# Shaping a minibinder against a DUF433 protein

A phenylalanine stood out on the target, a DUF433 domain-containing protein from Chloroflexota (possibly one domain of it). Its ring lay on a helix among greasy side chains and arginines, facing an 88-residue minibinder. All structures and binding effects here were computed, and none was measured.

Target: MLSFKTPTLPLKTDSKGTIRVGGTRVRLDTVVYAFNQGYTAEEILSQFPALELADIYGVISYYLNNREAVDGYIRQQEKEAAQIKEQLESRPGYQAFRQRLHNMKTKRN

Starting binder: MSKKLSKEELKKKFKESSNPYDEFADEVMDAMLDDKEELIDEILELLDEDKEFLAEIIKELEDLVKEDHGGEDMEDIVKRLKKAIRSN

A model of the two together, with the target as the first chain:
Amino acid sequence: MLSFKTPTLPLKTDSKGTIRVGGTRVRLDTVVYAFNQGYTAEEILSQFPALELADIYGVISYYLNNREAVDGYIRQQEKEAAQIKEQLESRPGYQAFRQRLHNMKTKRN
Amino acid sequence: MSKKLSKEELKKKFKESSNPYDEFADEVMDAMLDDKEELIDEILELLDEDKEFLAEIIKELEDLVKEDHGGEDMEDIVKRLKKAIRSN
């Protein structure tokens, strides 16, 4: 017998208010943006293989039913990111630290 | 009209919309897996460069621990960084 239940949304909000998909670090923003650019769920999975296909479809379905709320969330996230970027780029240690992290990448052998 | 971004264009868009601390989190986790001791040394250089930024970095790493990213190695990094700050 097939039983119908409301599925659990594959979304979790972290301590900073960022919404991520399926227990991964992939953001809701990423999936929505790719969807709006015309990518299929399968193409999104190929680009973000940590995701599960069912979760991608779940996010798309949620977005299609909640466009205004999700678009508002994404615009706020973009504003906050730009603000933080401006603050960090003015700091004396930021650029040096980013360069040192980048330089740490170990080459084989 | 449906128009797909190239792989490079999609990557650039994600970078433009990403929180810089979120980018740091991914970079720090990669660096930890590569060489944990070198990572700690590089972060501690901020003691002489920008102590306030170092404190912000430690807070970001604490959030990673809270969210169960990086395991015991990340917990150890946070403990060692906090100890170094209290000594200075």
């Amino acid at each position: 017998m097939l039983s119908f239940k409301t599925p659990t949304l594959p979304l979790k909000t972290d301590s900073k208010g960022t919404i991520r998909v399926g227990g991964t670090r992939v953001r809701l923003d990423t999936v929505v943006y790719a969807f709006n650019q015309g990518y299929t769920a399968e193409e999104i999975l190929s680009q973000f293989p940590a995701l599960e296909l069912a979760d991608i479809y779940g996010v798309i379905s949620y977005y299609l039913n909640n466009r205004e709320a999700v678009d508002g969330y994404i615009r706020q996230q973009e504003k906050e990111a730009a603000q933080i970027k401006e603050q960090l780029e003015s700091r004396p240690g930021y650029q040096a630290f980013r360069q040192r992290l980048h330089n740490m990448k170990t080459k084989r052998n | 009209m449906s128009k797909k971004l190239s792989k490079e264009e999609l990557k650039k868009k994600f970078k433009e919309s990403s929180n810089p601390y979120d980018e740091f989190a991914d970079e720090v986790m990669d660096a930890m897996l590569d060489d944990k001791e070198e990572l700690i040394d590089e972060i501690l250089e901020l003691l002489d460069e920008d102590k306030e930024f170092l404190a912000e970095i430690i807070k970001e790493l604490e959030d990673l621990v809270k969210e169960d990213h990086g395991g015991e190695d990340m917990e150890d990094i946070v403990k060692r960084l906090k100890k170094a700050i209290r000594s200075n």

That phenylalanine was F97. Each step edited the template, meaning the best binder so far, and was compared with it.

## Around the target's R91 and R100

The first step, E52Q in the binder's fourth helix, left predicted binding about level. The glutamate had formed a salt bridge with the target's R91, which the neutral glutamine only grazed. That bridge seemed dispensable, perhaps because the binder's D50 and E56 also paired with R91.

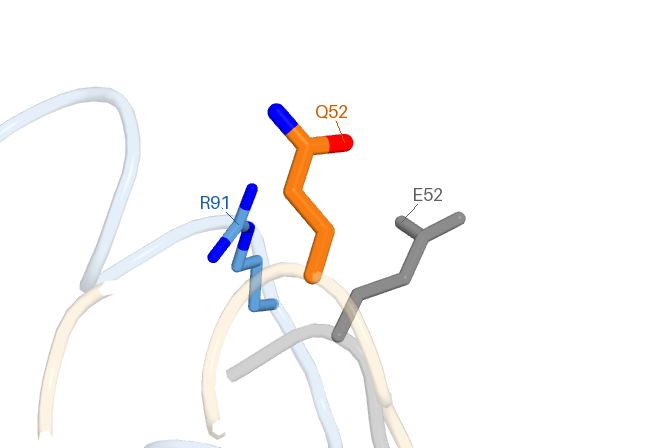
E52Q beside the target's R91, with the old side chain gray, the new one orange and the target blue. The close-ups each come from a single predicted structure, whose polar contacts are dashed; the text goes by what most predictions agree on, which may be fewer bonds.

E49W gave a far poorer predicted binder. From helix 3, E49 had paired with the target's R100, and with tryptophan no reliable pose emerged. Lost charge or added bulk could have been responsible.

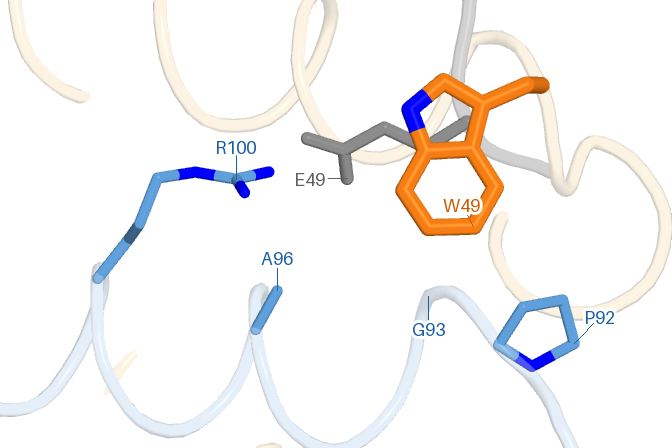
E49W laid onto the earlier pose, near the target's P92, G93, A96 and R100.

E49D with F53R came out far behind in the prediction, and the complex could not be placed with confidence. Aspartate shortened the acid facing the target's R100. Arginine put a charge where a helix 4 ring had nestled among the target's L88, R91, G93, Y94 and F97. The latter looked harsher, but the effects were not separated.

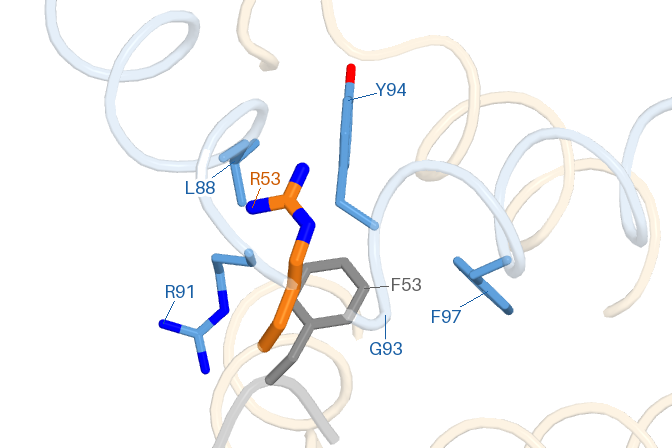
F53R laid onto the earlier pose, among the target's L88, R91, G93, Y94 and F97.

## The start of helix 2 and the length of helix 4

P20V was expected to hurt. The proline opening helix 2 had rested against the target's A81, I84, K85 and L88, while valine left the pose uncertain. Proline suits a helix's first turn, so hydrophobicity alone may have been a poor substitute.

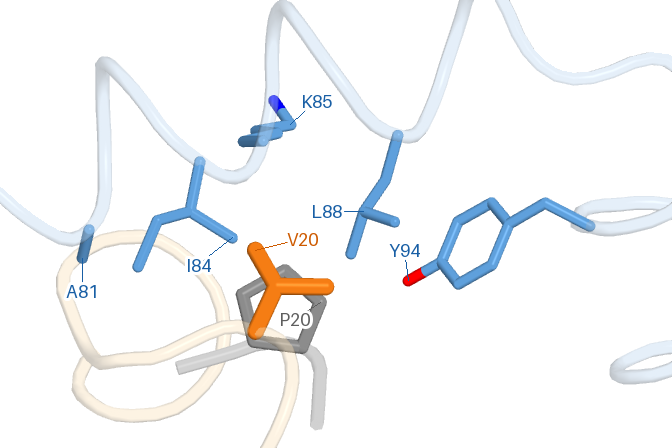
P20V with the target's A81, I84, K85, L88 and Y94.

L64V, in helix 4, was superior by the score and became the template. Both side chains merely brushed the target's R25. The binder's distant L10 gained packing on the target's A34, but the contacts offered no clear explanation.

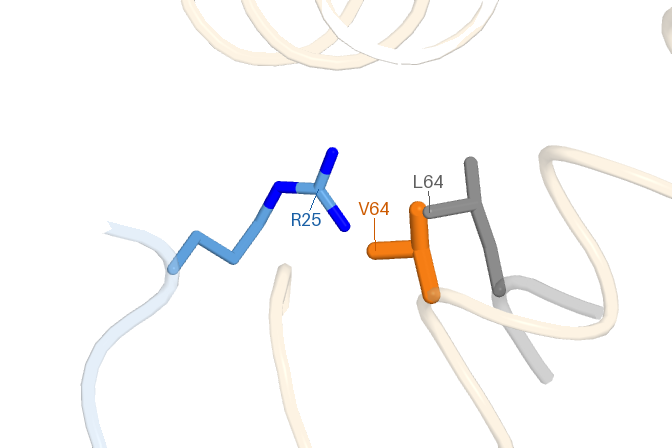
L64V near the target's R25.

The pair P20S and E52V made a much poorer predicted binder, with no dependable pose. E52 had hardly reached the target's R91 in this template, whereas P20 had packed on I84, K85 and L88. That made the small, polar serine the likelier culprit, though valine also fits helices poorly.

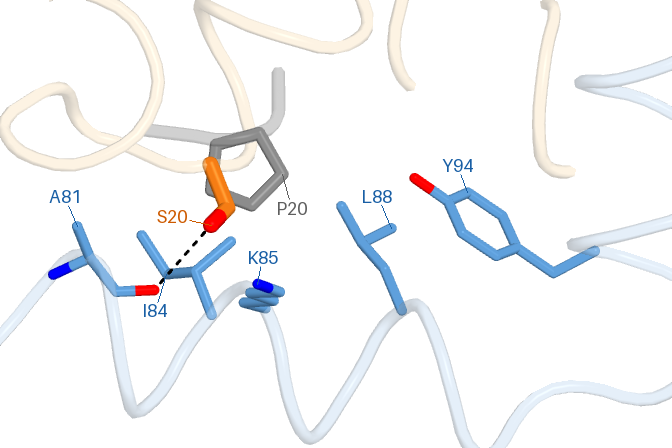
P20S with the target's A81, I84, K85, L88 and Y94.

E67D made little difference to the prediction. The shorter helix 4 acid packed on the target's D14 and hydrogen-bonded to S15, but still sat beside D14's like charge. The binder's S18 also lost its hydrogen bond to the target's R27, so gains and losses may have cancelled.

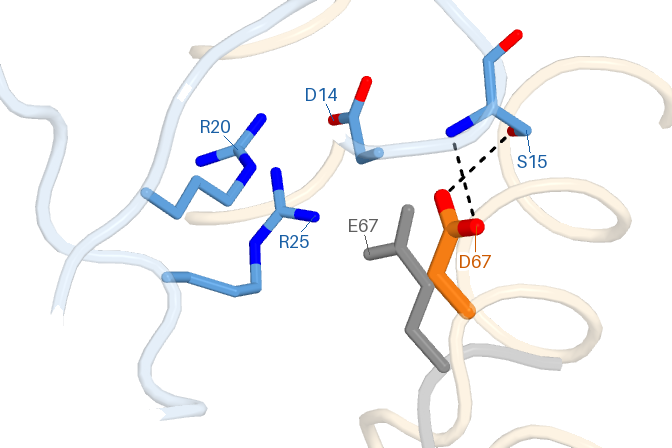
E67D near the target's D14, S15, R20 and R25.

## Along the target's C-terminal helices

F53H was far inferior by the score. Phenylalanine had contacted the target's L88, R91, Y94 and F97, and histidine yielded no trustworthy pose. As with the earlier arginine, a more polar group seemed unsuited to this largely greasy patch.

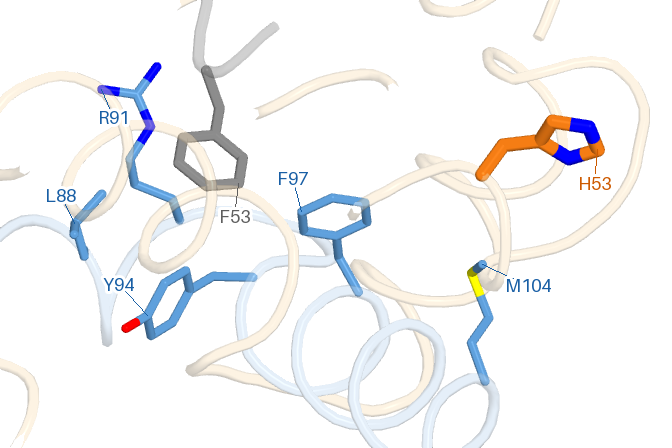
F53H laid onto the earlier pose, with the target's L88, R91, Y94, F97 and M104.

A31L came out far ahead in the prediction and was carried forward. The helix 2 alanine had scarcely reached the target's M104, but leucine packed against L101, M104, K105 and R108. It apparently filled vacant space, using the hydrocarbon stems of the basic residues as packing surface. The binder's neighboring D30 also gained a salt bridge to R108.

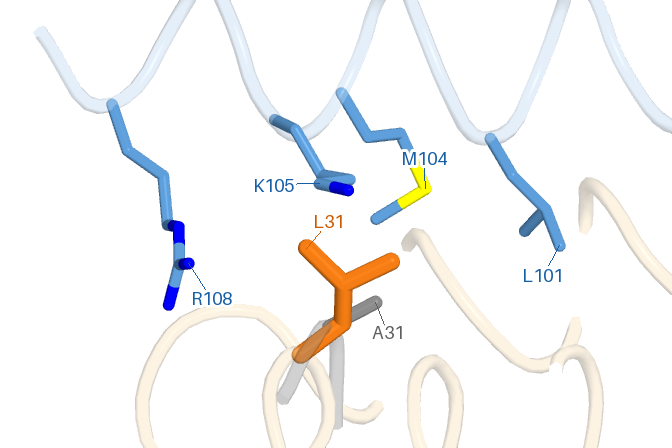
A31L against the target's L101, M104, K105 and R108.

P20W was expected to hurt badly. Tryptophan abandoned proline's partners, the target's I84, K85 and L88, for Y94, F97 and R98. The binder also lost E16's backbone hydrogen bond to K85, M29's packing on R25 and D30's bridge to R108, suggesting that the big ring disturbed the fit.

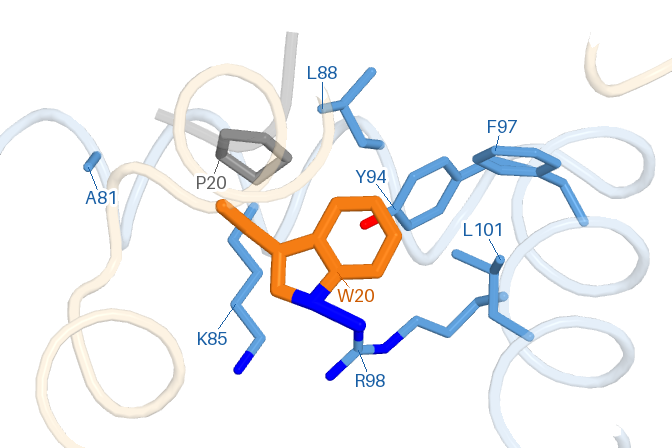
P20W among the target's K85, L88, Y94, F97 and R98.

N19Y, in the loop before helix 2, produced a poorer predicted binder. Tyrosine packed on the target's A81 and I84, which asparagine had only skimmed, but the binder's E16 lost its backbone hydrogen bond to K85. The added packing may have strained the loop.

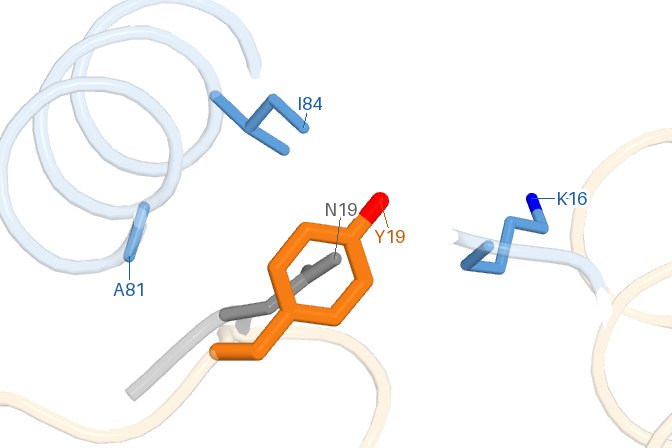
N19Y beside the target's K16, A81 and I84.

## Helix 1 and the area facing R100

L10Q fell behind in the prediction. This helix 1 leucine had lain against the target's Y33, A34 and Y39, while glutamine held no lasting contact. Despite gains elsewhere, the binder's K4 and L5 lost their hold on Y39, and K4 its bridge to E43. Leucine probably anchored that whole end.

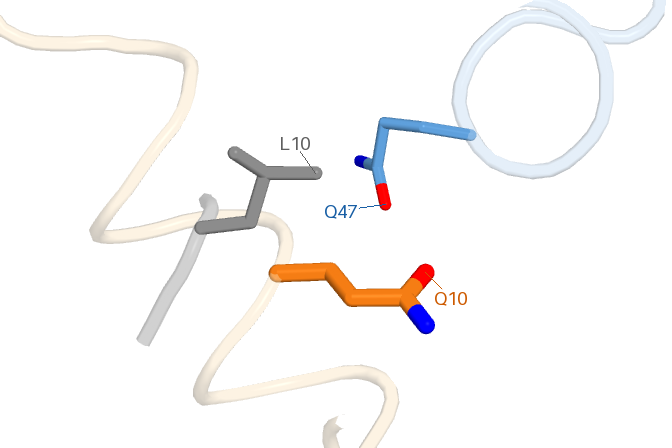
L10Q near the target's Q47, with the old binder laid onto the new pose.

S17K with E42A gave a better predicted binder, which took over as the template. In helix 1, serine had simply packed on the target's E78, whereas lysine formed a salt bridge with it and reached Y33. In helix 3, alanine gave up glutamate's bridge to the target's R100 and its contact with M104, while keeping the packing and backbone hydrogen bond to R100. The new charge pair was a plausible cause, but neither edit was tested alone.

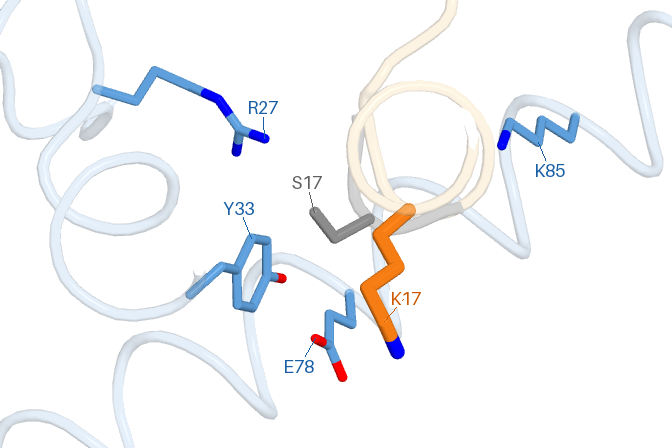
S17K with the target's R27, Y33, E78 and K85.

A42D with H69Q was much inferior by the score. Aspartate restored a bridge to the target's R100 and touched M104, but lost the backbone hydrogen bond. In the loop after helix 4, glutamine hydrogen-bonded to the target's R25 yet dropped histidine's contact with T24. Either edit could have done the damage.

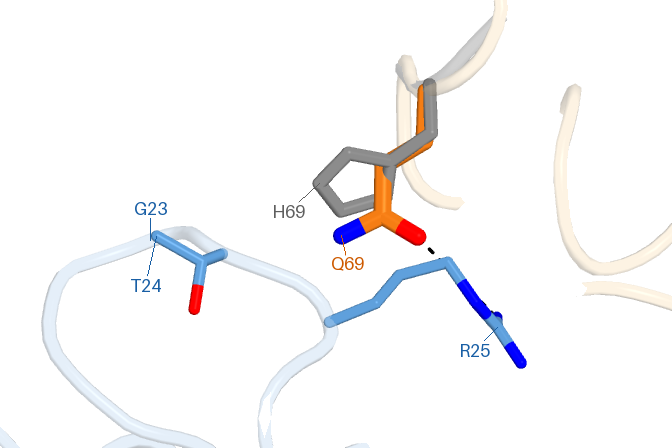
H69Q beside the target's G23, T24 and R25.

## Facing M104, Q47 and F97

L31V finished far behind in the prediction. Valine kept contact with the target's M104 and K105 but no longer reached L101 or R108. Taken with alanine, this suggested that the position needed leucine's length.

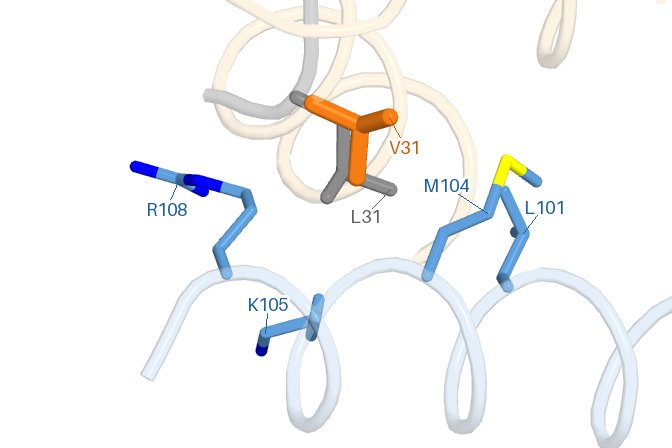
L31V with the target's L101, M104, K105 and R108.

L39F, in helix 3, was expected to hurt greatly. The ring packed on the target's L101 and M104, which leucine had barely met. Although other contacts appeared, the binder lost D30's bridge to R108, K4's packing on G38 and S6's backbone hydrogen bond to Y39. The extra bulk may have shifted the binder.

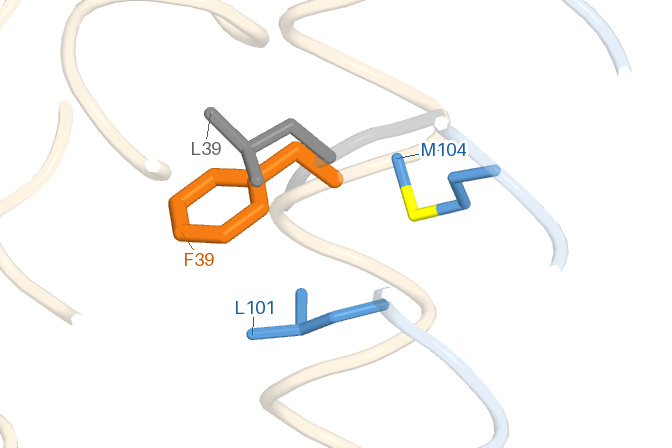
L39F against the target's L101 and M104.

Combining K11L and D50P made a far poorer predicted binder. In helix 1, leucine packed on the target's Q47 and F48, where lysine had only grazed Q47. In the loop after helix 3, proline surrendered aspartate's bridge to the target's R91 and its packing on P92. The binder's F24 and A42 lost contacts too. A distorted loop was plausible, but neither edit was isolated.

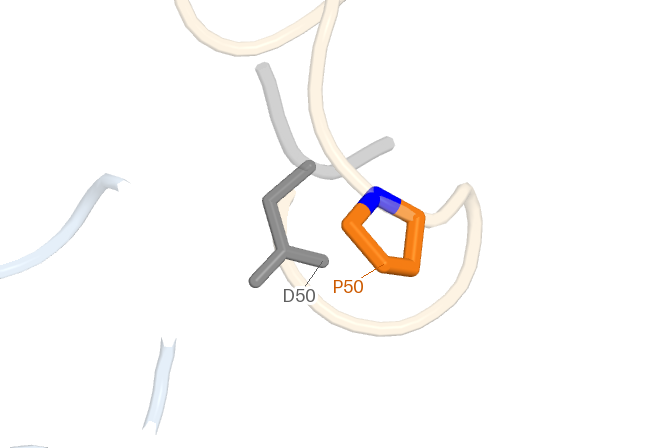
D50P with the old binder laid onto the new pose, and no target residue close enough to draw.

F24V, in helix 2, was about even by the score, so the template stayed. Valine retained the target's F97 and R98 but let go of Y94 and L101. New bridges from the binder's E23 and E27 to R98 may have compensated.

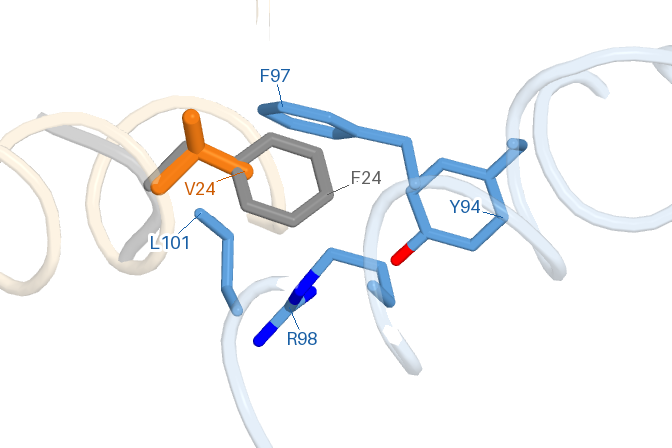
F24V with the target's Y94, F97, R98 and L101.

E45K was expected neither to help nor to hurt much. The helix 3 lysine still packed on the target's R100, though the salt bridge was gone. Even reversed charge was tolerated, perhaps because the binder's E49 lay nearby.

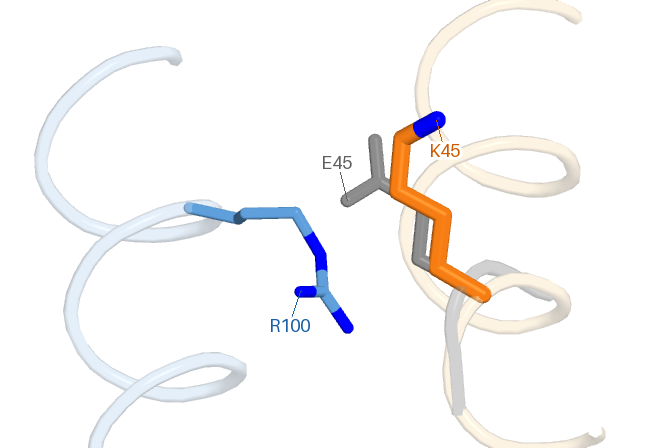
E45K beside the target's R100.

## The whole interface

The best design carried S17K, A31L, E42A and L64V. It was a far better predicted binder than the start, with a confidently modelled interface.

Final binder: MSKKLSKEELKKKFKEKSNPYDEFADEVMDLMLDDKEELIDAILELLDEDKEFLAEIIKELEDVVKEDHGGEDMEDIVKRLKKAIRSN

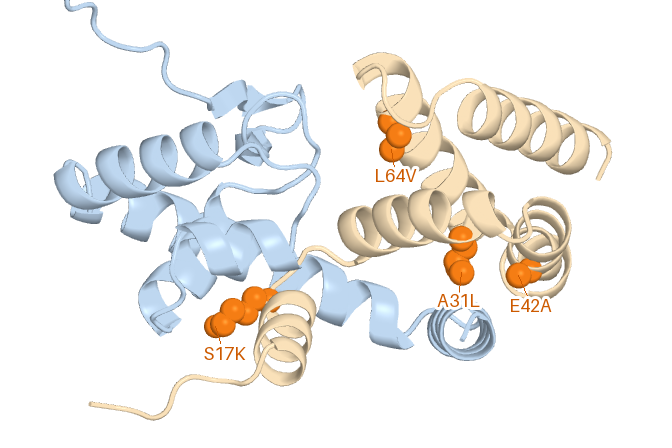
The final complex, with the target pale blue, the binder pale orange and the changed side chains as orange spheres.

The predictions favored well-fitted hydrophobic side chains at four binder positions. These were phenylalanine at 53 against the target's L88, Y94 and F97, leucine at 31 reaching from L101 to R108, proline at 20 on I84, K85 and L88, and leucine at 10 on A34 and Y39. Valine at 64 was preferred for unclear reasons.

Among charges, the predictions favored keeping the binder's E49 opposite the target's R100, and possibly D50 opposite R91. Lysine at 17, facing the target's E78, was favored together with alanine at 42. Binder positions 24, 45, 52 and 67 each tolerated a substitution. The changes to avoid, by these predictions, were polar residues at 10 or 53, shorter side chains at 31, replacing proline 20, and large rings at 19, 39 or 49.